A phenylalanine on a helix of the target, a DUF2867 domain-containing protein from Pseudomonadota, lay at the center of the modelled nanobody site, flanked by a second phenylalanine, a leucine and a glycine-containing loop. All structures and binding changes described here were computed, not measured.

Target sequence, possibly one domain of the protein: MLQRYRDMQGAYADCFAAWVERPVSAAEFIEAFYTTGLFKCERFVLFLIGRGCTDEDARALALGKAEAFAAWTVETRAEDQLLVCDFAKLTRSWLMAVPADGAGTRLYFGSAVVPRAKDRDGNPQPSASFRYLQPVHAFYARALLRAAARKLSRRDPAGG

Starting nanobody: QVQLVETGGGLVQAGGSLRLSCVASGGTFRIHLVGWFRQAPGKERDFVAGINPDNGVTYYQDSVKGRFTISRDNAKNTVYLQMNSLKPEDTAVYYCKALVTDYTRGGLTYDVWGRGTLVTVSS

Predicted starting complex, target first:
């Protein structure tokens, strides 16, 4: 799903991976990703712009019952992966969960930013503000994925 | 439908204090996030302070840090904004906003705004 944006001239794309020592479905991963404590900090920013979301919204997205979530709409969905697009069509988020060796699961989180600006030569590139903040984005993206993986690795026998 | 009502606005001299209240009512609901916003004449509505009622985590715009405090009384479905060391540039209509799930309306999740309360800070 994300490969199209990796091939787009002037677009930014990244992809990070993590591993969990148990079977995890794409639905479980998607719900965990959007309900971590770290993502809940971002949830407040979304609330400020009128795009607030709840744990119930994240579950509906994960289960395929919603085509919109916060500031994103579903661009493509498959059994093992999800691609969402922001409402301005500038960015994409990609989530995938696949079986790994043994009983483990490999988790992927990727991002894409389409070019909206041009360099000195007129070639497409991401906006100046994104290019300046790109290392912060990469750090944050890894942190989001690690938080989701950590959440999925926990064993809580008490339940809910 | 859930309603928010702000109270506590008024006229105050610079350096003074006011406490705003935002009370939620209207059936059976859950509040997920609450924010205070303000709008000066001819300007867009700006964020001031916010709180997650479940865990008490708070957020502040830089211009009000150290002067304003947001808090919640869960038993009363009320969020407060304590405003100290007020400046003339704090003059605005103050609005509260909440993200709610309204169980009276089948679990619908939506934003609700209060009507606003005017704060005037004289020099």
């Amino acid at each position: 799903m994300l490969q199209r944006y990796r091939d787009m001239q002037g677009a930014y794309a990244d992809c990070f991976a993590a591993w969990v020592e148990r079977p995890v479905s794409a639905a479980e991963f998607i719900e965990a990703f959007y309900t971590t404590g770290l993502f809940k900090c971002e949830r407040f920013v979304l609330f400020l712009i009128g795009r607030g979301c709840t744990d119930e919204d994240a579950r509906a997205l994960a289960l395929g019952k919603a085509e919109a979530f916060a500031a994103w709409t579903v661009e493509t969905r498959a059994e093992d992966q999800l691609l969402v697009c922001d409402f301005a069509k500038l960015t994409r988020s990609w989530l995938m969960a696949v079986p790994a060796d043994g009983a483990g699961t490999r988790l992927y989180f990727g991002s894409a930013v389409v070019p909206r600006a041009k360099d000195r030569d007129g070639n497409p590139q991401p906006s100046a503000s994104f290019r300046y903040l790109q290392p912060v984005h990469a750090f944050y993206a890894r942190a989001l994925l690690r938080a989701a993986a950590r959440k999925l690795s926990r064993r809580d026998p008490a339940g809910g | 439908q859930v309603q928010l009502v702000e109270t506590g606005g008024g006229l105050v001299q610079a350096g003074g204090s006011l406490r705003l209240s935002c009370v939620a009512s209207g059936g059976t609901f859950r509040i997920h996030l609450v924010g205070w916003f303000r709008q000066a004449p001819g300007k867009e509505r700006d964020f001031v302070a916010g709180i997650n009622p479940d865990n008490g985590v708070t957020y502040y715009q830089d211009s009000v840090k150290g002067r304003f405090t947001i808090s919640r009384d869960n038993a009363k479905n009320t969020v407060y904004l304590q405003m100290n060391s007020l400046k003339p540039e704090d003059t605005a209509v103050y609005y509260c906003k909440a993200l709610v799930t309204d169980y009276t309306r089948g679990g619908l999740t939506y934003d609700v705004w209060g009507r606003g309360t005017l704060v005037t800070v004289s020099s």

Numbering is sequential along each chain and follows no antibody scheme. In the starting model, target Phe47 met binder Leu33 of CDR1 and Lys97 and Leu99 of CDR3. Target Phe44 lay against binder Leu33, Tyr59 and the binder's own framework Phe47, while target Leu48 met binder Phe37 and Phe47. In the target loop, Gly52 and Cys53 touched binder Leu99, and Thr54 touched binder His32. Each design was built on and compared with the best so far, termed the reference.

With Tyr59Arg+Leu99Asn, predicted affinity fell sharply. Binder Tyr59, in CDR2, had rested on target Phe44, and Leu99 on target Phe47, Gly52 and Cys53, but the mutant could not be placed reliably. Both mutations brought strongly polar groups to largely nonpolar contacts, a plausible cost that could not be apportioned between them.

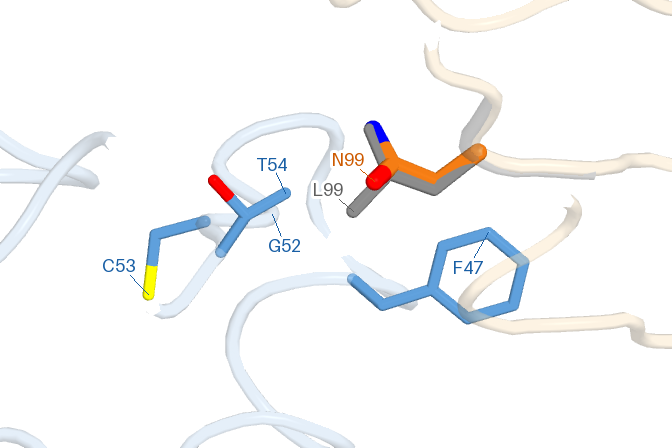
Leu99Asn is overlaid on the earlier pose, with the old side chain in gray, the new one in orange and target Phe47, Gly52, Cys53 and Thr54 in blue. Each close-up shows one of several predicted models, with close polar atoms joined by dashes; the description keeps to bonds found in a majority of the models.

Leu99Phe was predicted to strengthen binding greatly. The phenylalanine kept the leucine's contacts with target Phe47, Gly52 and Cys53 and also reached Thr54. Its larger, flat ring probably covered the junction of helix and loop more fully while keeping the contact nonpolar. This design became the reference.

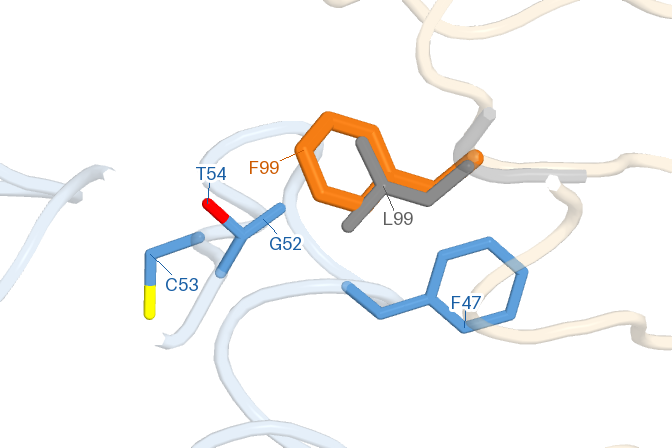
Leu99Phe is shown with target Phe47, Gly52, Cys53 and Thr54.

Pro53Thr, in CDR2, left predicted affinity essentially unchanged. Neither residue made a persistent contact with the target, and the loop apparently tolerated losing the rigid proline. The reference was retained.

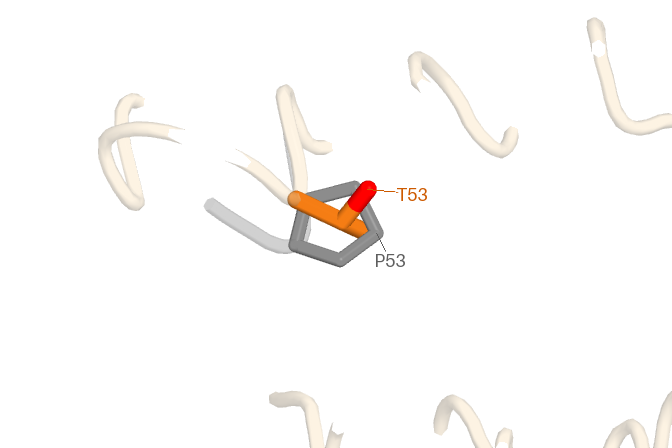
Pro53Thr is shown, with no target residue near enough to draw.

His32Ala+Leu33Phe was predicted to destabilize the complex severely. In the reference, these CDR1 residues spanned the site, His32 touching target Thr54 and Leu33 touching target Phe44 and Phe47. The mutant had no dependable binding geometry. Alanine may have been too short to reach the loop, or phenylalanine too bulky beside the target's rings, but the effects were not separated.

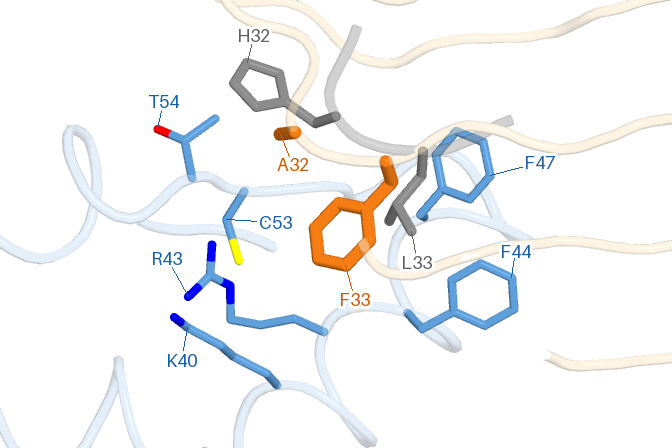
His32Ala+Leu33Phe is shown with target Lys40, Arg43, Phe44, Phe47, Cys53 and Thr54.

Asn55Asp was expected neither to help nor to hurt appreciably. This CDR2 position had no lasting target contact before or after, so the added negative charge presumably had little to act on. The mutation was not kept.

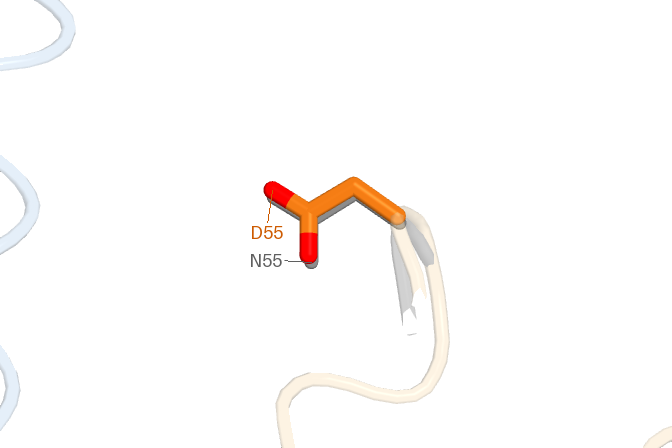
Asn55Asp appears without target residues, none being close enough.

For Asn52Asp+Pro53Thr, predicted affinity was higher, and both mutations joined Phe99 in the reference. Neither CDR2 position engaged the target steadily in either model, so the contacts did not explain the gain. Since Pro53Thr alone had been neutral, Asn52Asp or the combination was probably responsible, perhaps through loop conformation or longer-range electrostatics.

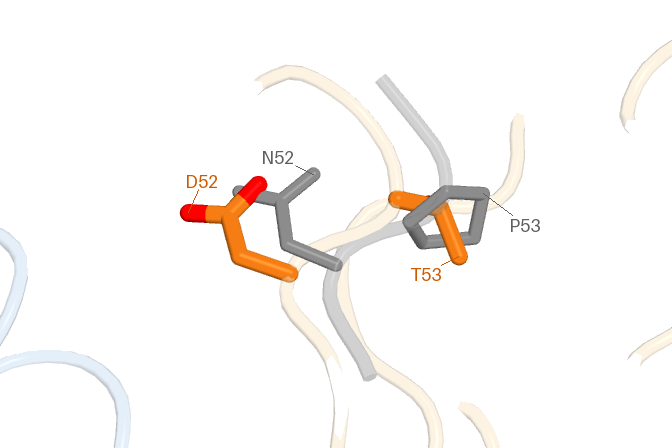
Asn52Asp+Pro53Thr is shown, with the target too distant to draw.

Tyr59Arg on its own was predicted to weaken binding substantially. The arginine still lay against target Phe44, as the tyrosine had. The difference therefore seemed to lie in the quality of the contact, a flexible, charged chain being a poorer partner for this phenyl ring than another aromatic ring.

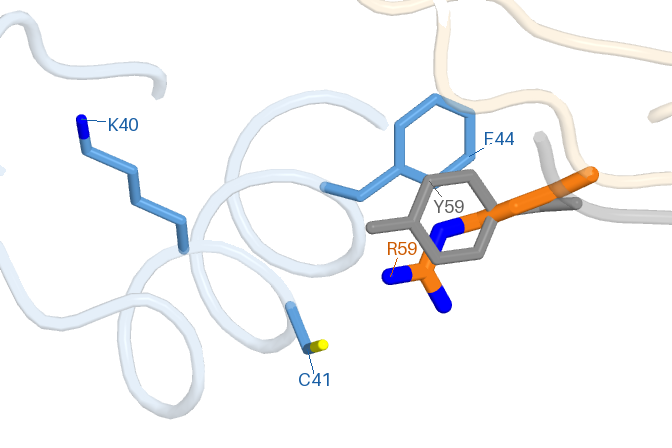
Tyr59Arg is shown with target Lys40, Cys41 and Phe44.

Predicted affinity fell with Leu33Pro. Proline retained the contacts with target Phe44 and Phe47, so no lost partner accounted for the decline. It restricts the backbone and lacks an amide hydrogen, and may have strained CDR1 or fitted the two rings less closely.

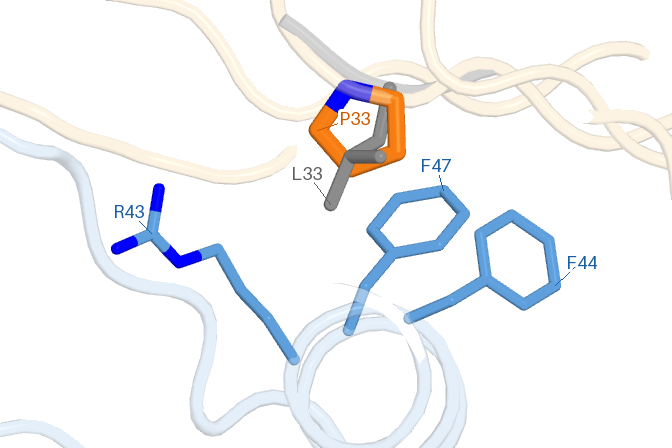
Leu33Pro appears beside target Arg43, Phe44 and Phe47.

Phe99Ile was expected to hurt considerably. The binder's ring had extended from target Phe47 across Gly52, Cys53 and Thr54, whereas the isoleucine design could not be positioned with confidence. Together with the earlier comparison against leucine, this suggested that hydrophobicity alone was insufficient and that aromatic size and shape mattered.

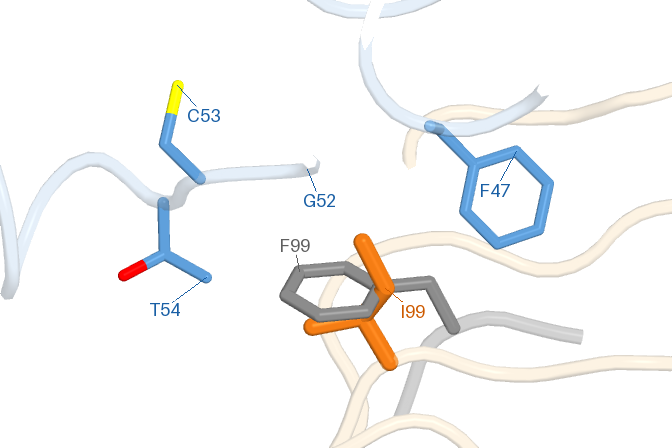
Phe99Ile is shown with target Phe47, Gly52, Cys53 and Thr54.

Gly50Pro, in the binder's CDR2, gave a much lower predicted affinity. Glycine had only grazed target Phe44. Proline pressed against target Phe44 and Phe47, but the binder's framework Phe47 lost its contact with target Phe44. The added bulk thus appeared to make new contacts at the expense of an existing fit.

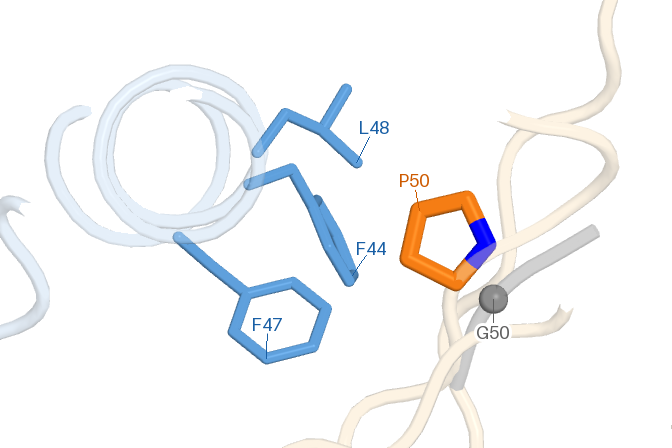
Binder Gly50Pro is shown with target Phe44, Phe47 and Leu48.

Val34Phe+Gly50Met was predicted to destabilize the complex markedly. Binder Val34, in CDR1, had made only marginal contact with target Phe44 and Phe47, as had binder Gly50 with Phe44. No trustworthy arrangement emerged for the mutant. Either enlargement could have crowded the interface or disturbed the nanobody's own packing.

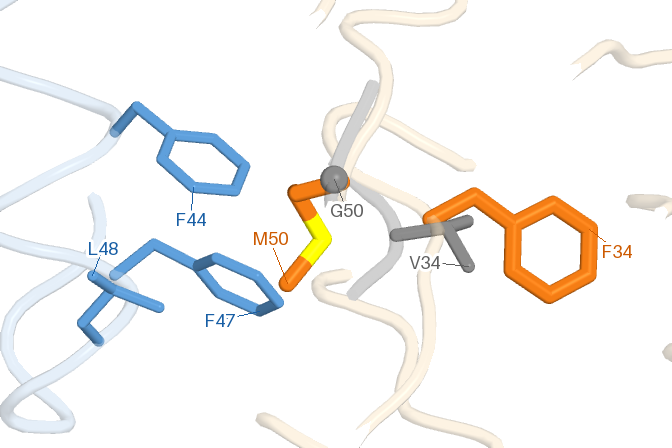
Val34Phe+Gly50Met is overlaid on the earlier pose beside target Phe44, Phe47 and Leu48.

With Asp111Ser, in CDR3, predicted affinity fell steeply. The aspartate had merely brushed target Phe47 and Gly50, and the mutant's placement was uncertain. Such light contacts did not explain so large an effect, although the carboxylate may have helped hold CDR3 in shape.

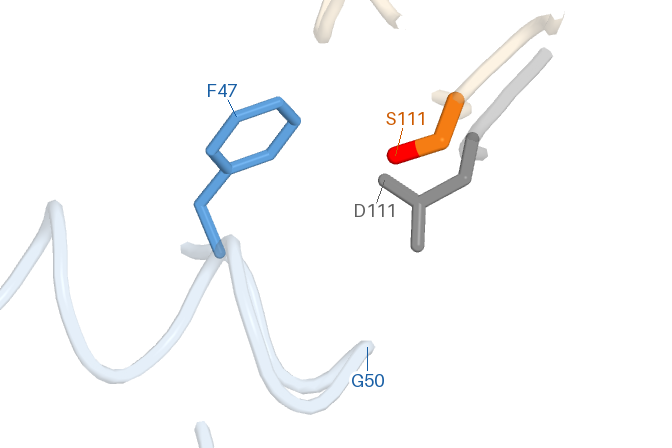
Asp111Ser appears beside target Phe47 and Gly50.

Lys97Tyr was predicted to weaken binding greatly. The binder's lysine had both lain along target Phe47 and hydrogen-bonded to its backbone, and the tyrosine design yielded no reliable complex. A rigid ring probably could not reproduce the way a slender chain delivered an amino group to that backbone.

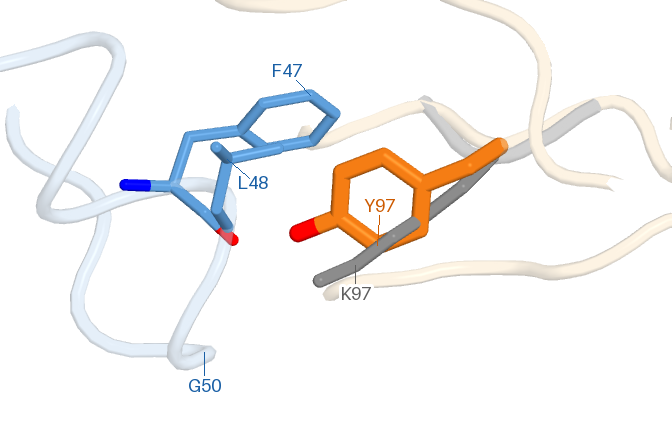
Lys97Tyr is overlaid on the earlier pose with target Phe47, Leu48 and Gly50.

Leu33Gln made little difference to predicted affinity. Glutamine preserved the contacts with target Phe44 and Phe47, suggesting that a flexible side chain of roughly leucine's size could serve here even with a polar tip. The reference kept leucine.

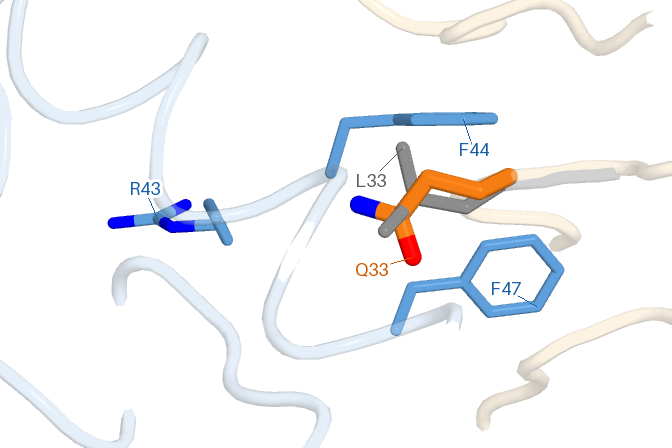
Leu33Gln is shown with target Arg43, Phe44 and Phe47.

Predicted affinity was far lower for Gly50Gln+Asp111Leu. Binder Gly50 had been just within reach of target Phe44, and Asp111 of target Phe47 and Gly50, but the mutant's contacts could not be established. Other single mutations at each position had already been unfavorable, so added bulk, loss of the carboxylate or both may have contributed.

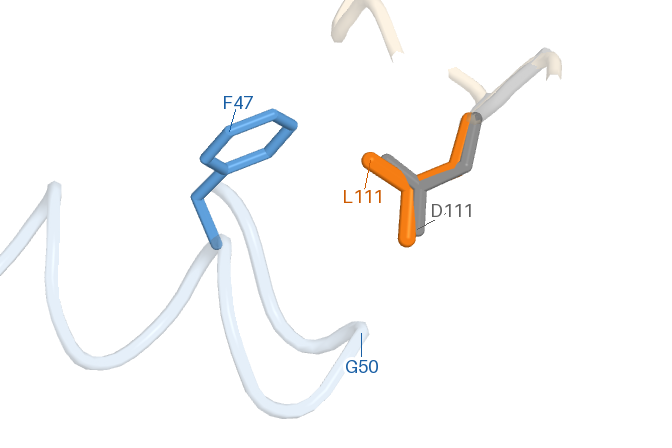
Asp111Leu is overlaid on the earlier pose beside target Phe47 and Gly50.

Gly35Ile, in CDR1, was expected to hurt binding severely. The glycine had scarcely touched target Phe47, and no convincing binding mode was found with isoleucine. The absence of a side chain probably left room for the target's ring, which a branched residue would have obstructed.

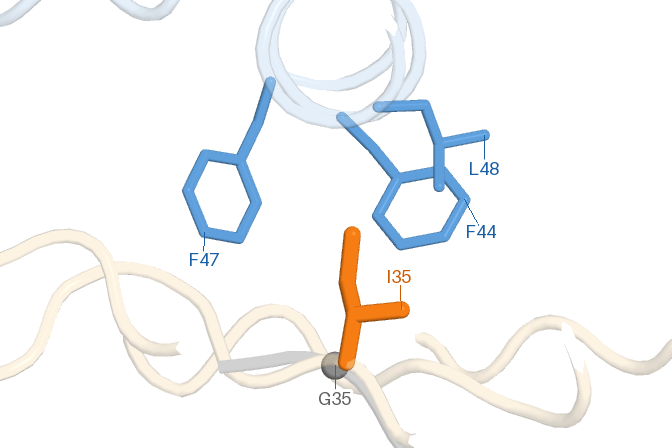
Gly35Ile is shown with target Phe44, Phe47 and Leu48.

The best design overall carried Asn52Asp+Pro53Thr+Leu99Phe. Its predicted affinity was much higher than that of the starting nanobody, and its interface was modelled with moderate confidence.

Final sequence: QVQLVETGGGLVQAGGSLRLSCVASGGTFRIHLVGWFRQAPGKERDFVAGIDTDNGVTYYQDSVKGRFTISRDNAKNTVYLQMNSLKPEDTAVYYCKAFVTDYTRGGLTYDVWGRGTLVTVSS

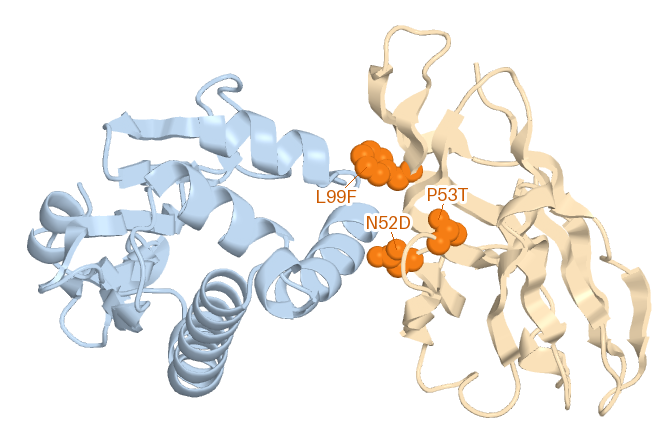
The whole final complex is shown with the target in pale blue, the binder in pale orange and the side chains that differ from the start as orange spheres.

Overall, the predictions favored a close, largely nonpolar fit around target Phe44, Phe47 and Leu48, extending onto the loop from Gly52 to Thr54. On the binder, they favored aromatic rings at positions 99 and 59, a lysine at 97 able to hydrogen-bond to the target backbone, and a medium-sized, flexible residue such as leucine or glutamine at 33. Binder His32, Phe37 and Phe47 completed the interface but were not tested individually. Outside the main contacts, Asp111 and the pair Asp52 and Thr53 were preferred for reasons that remained unclear. The predictions disfavored arginine at binder position 59, proline at 33, aliphatic substitutes for the ring at 99 and added bulk at Gly35 or Gly50, where the target's phenylalanines appeared to need the space.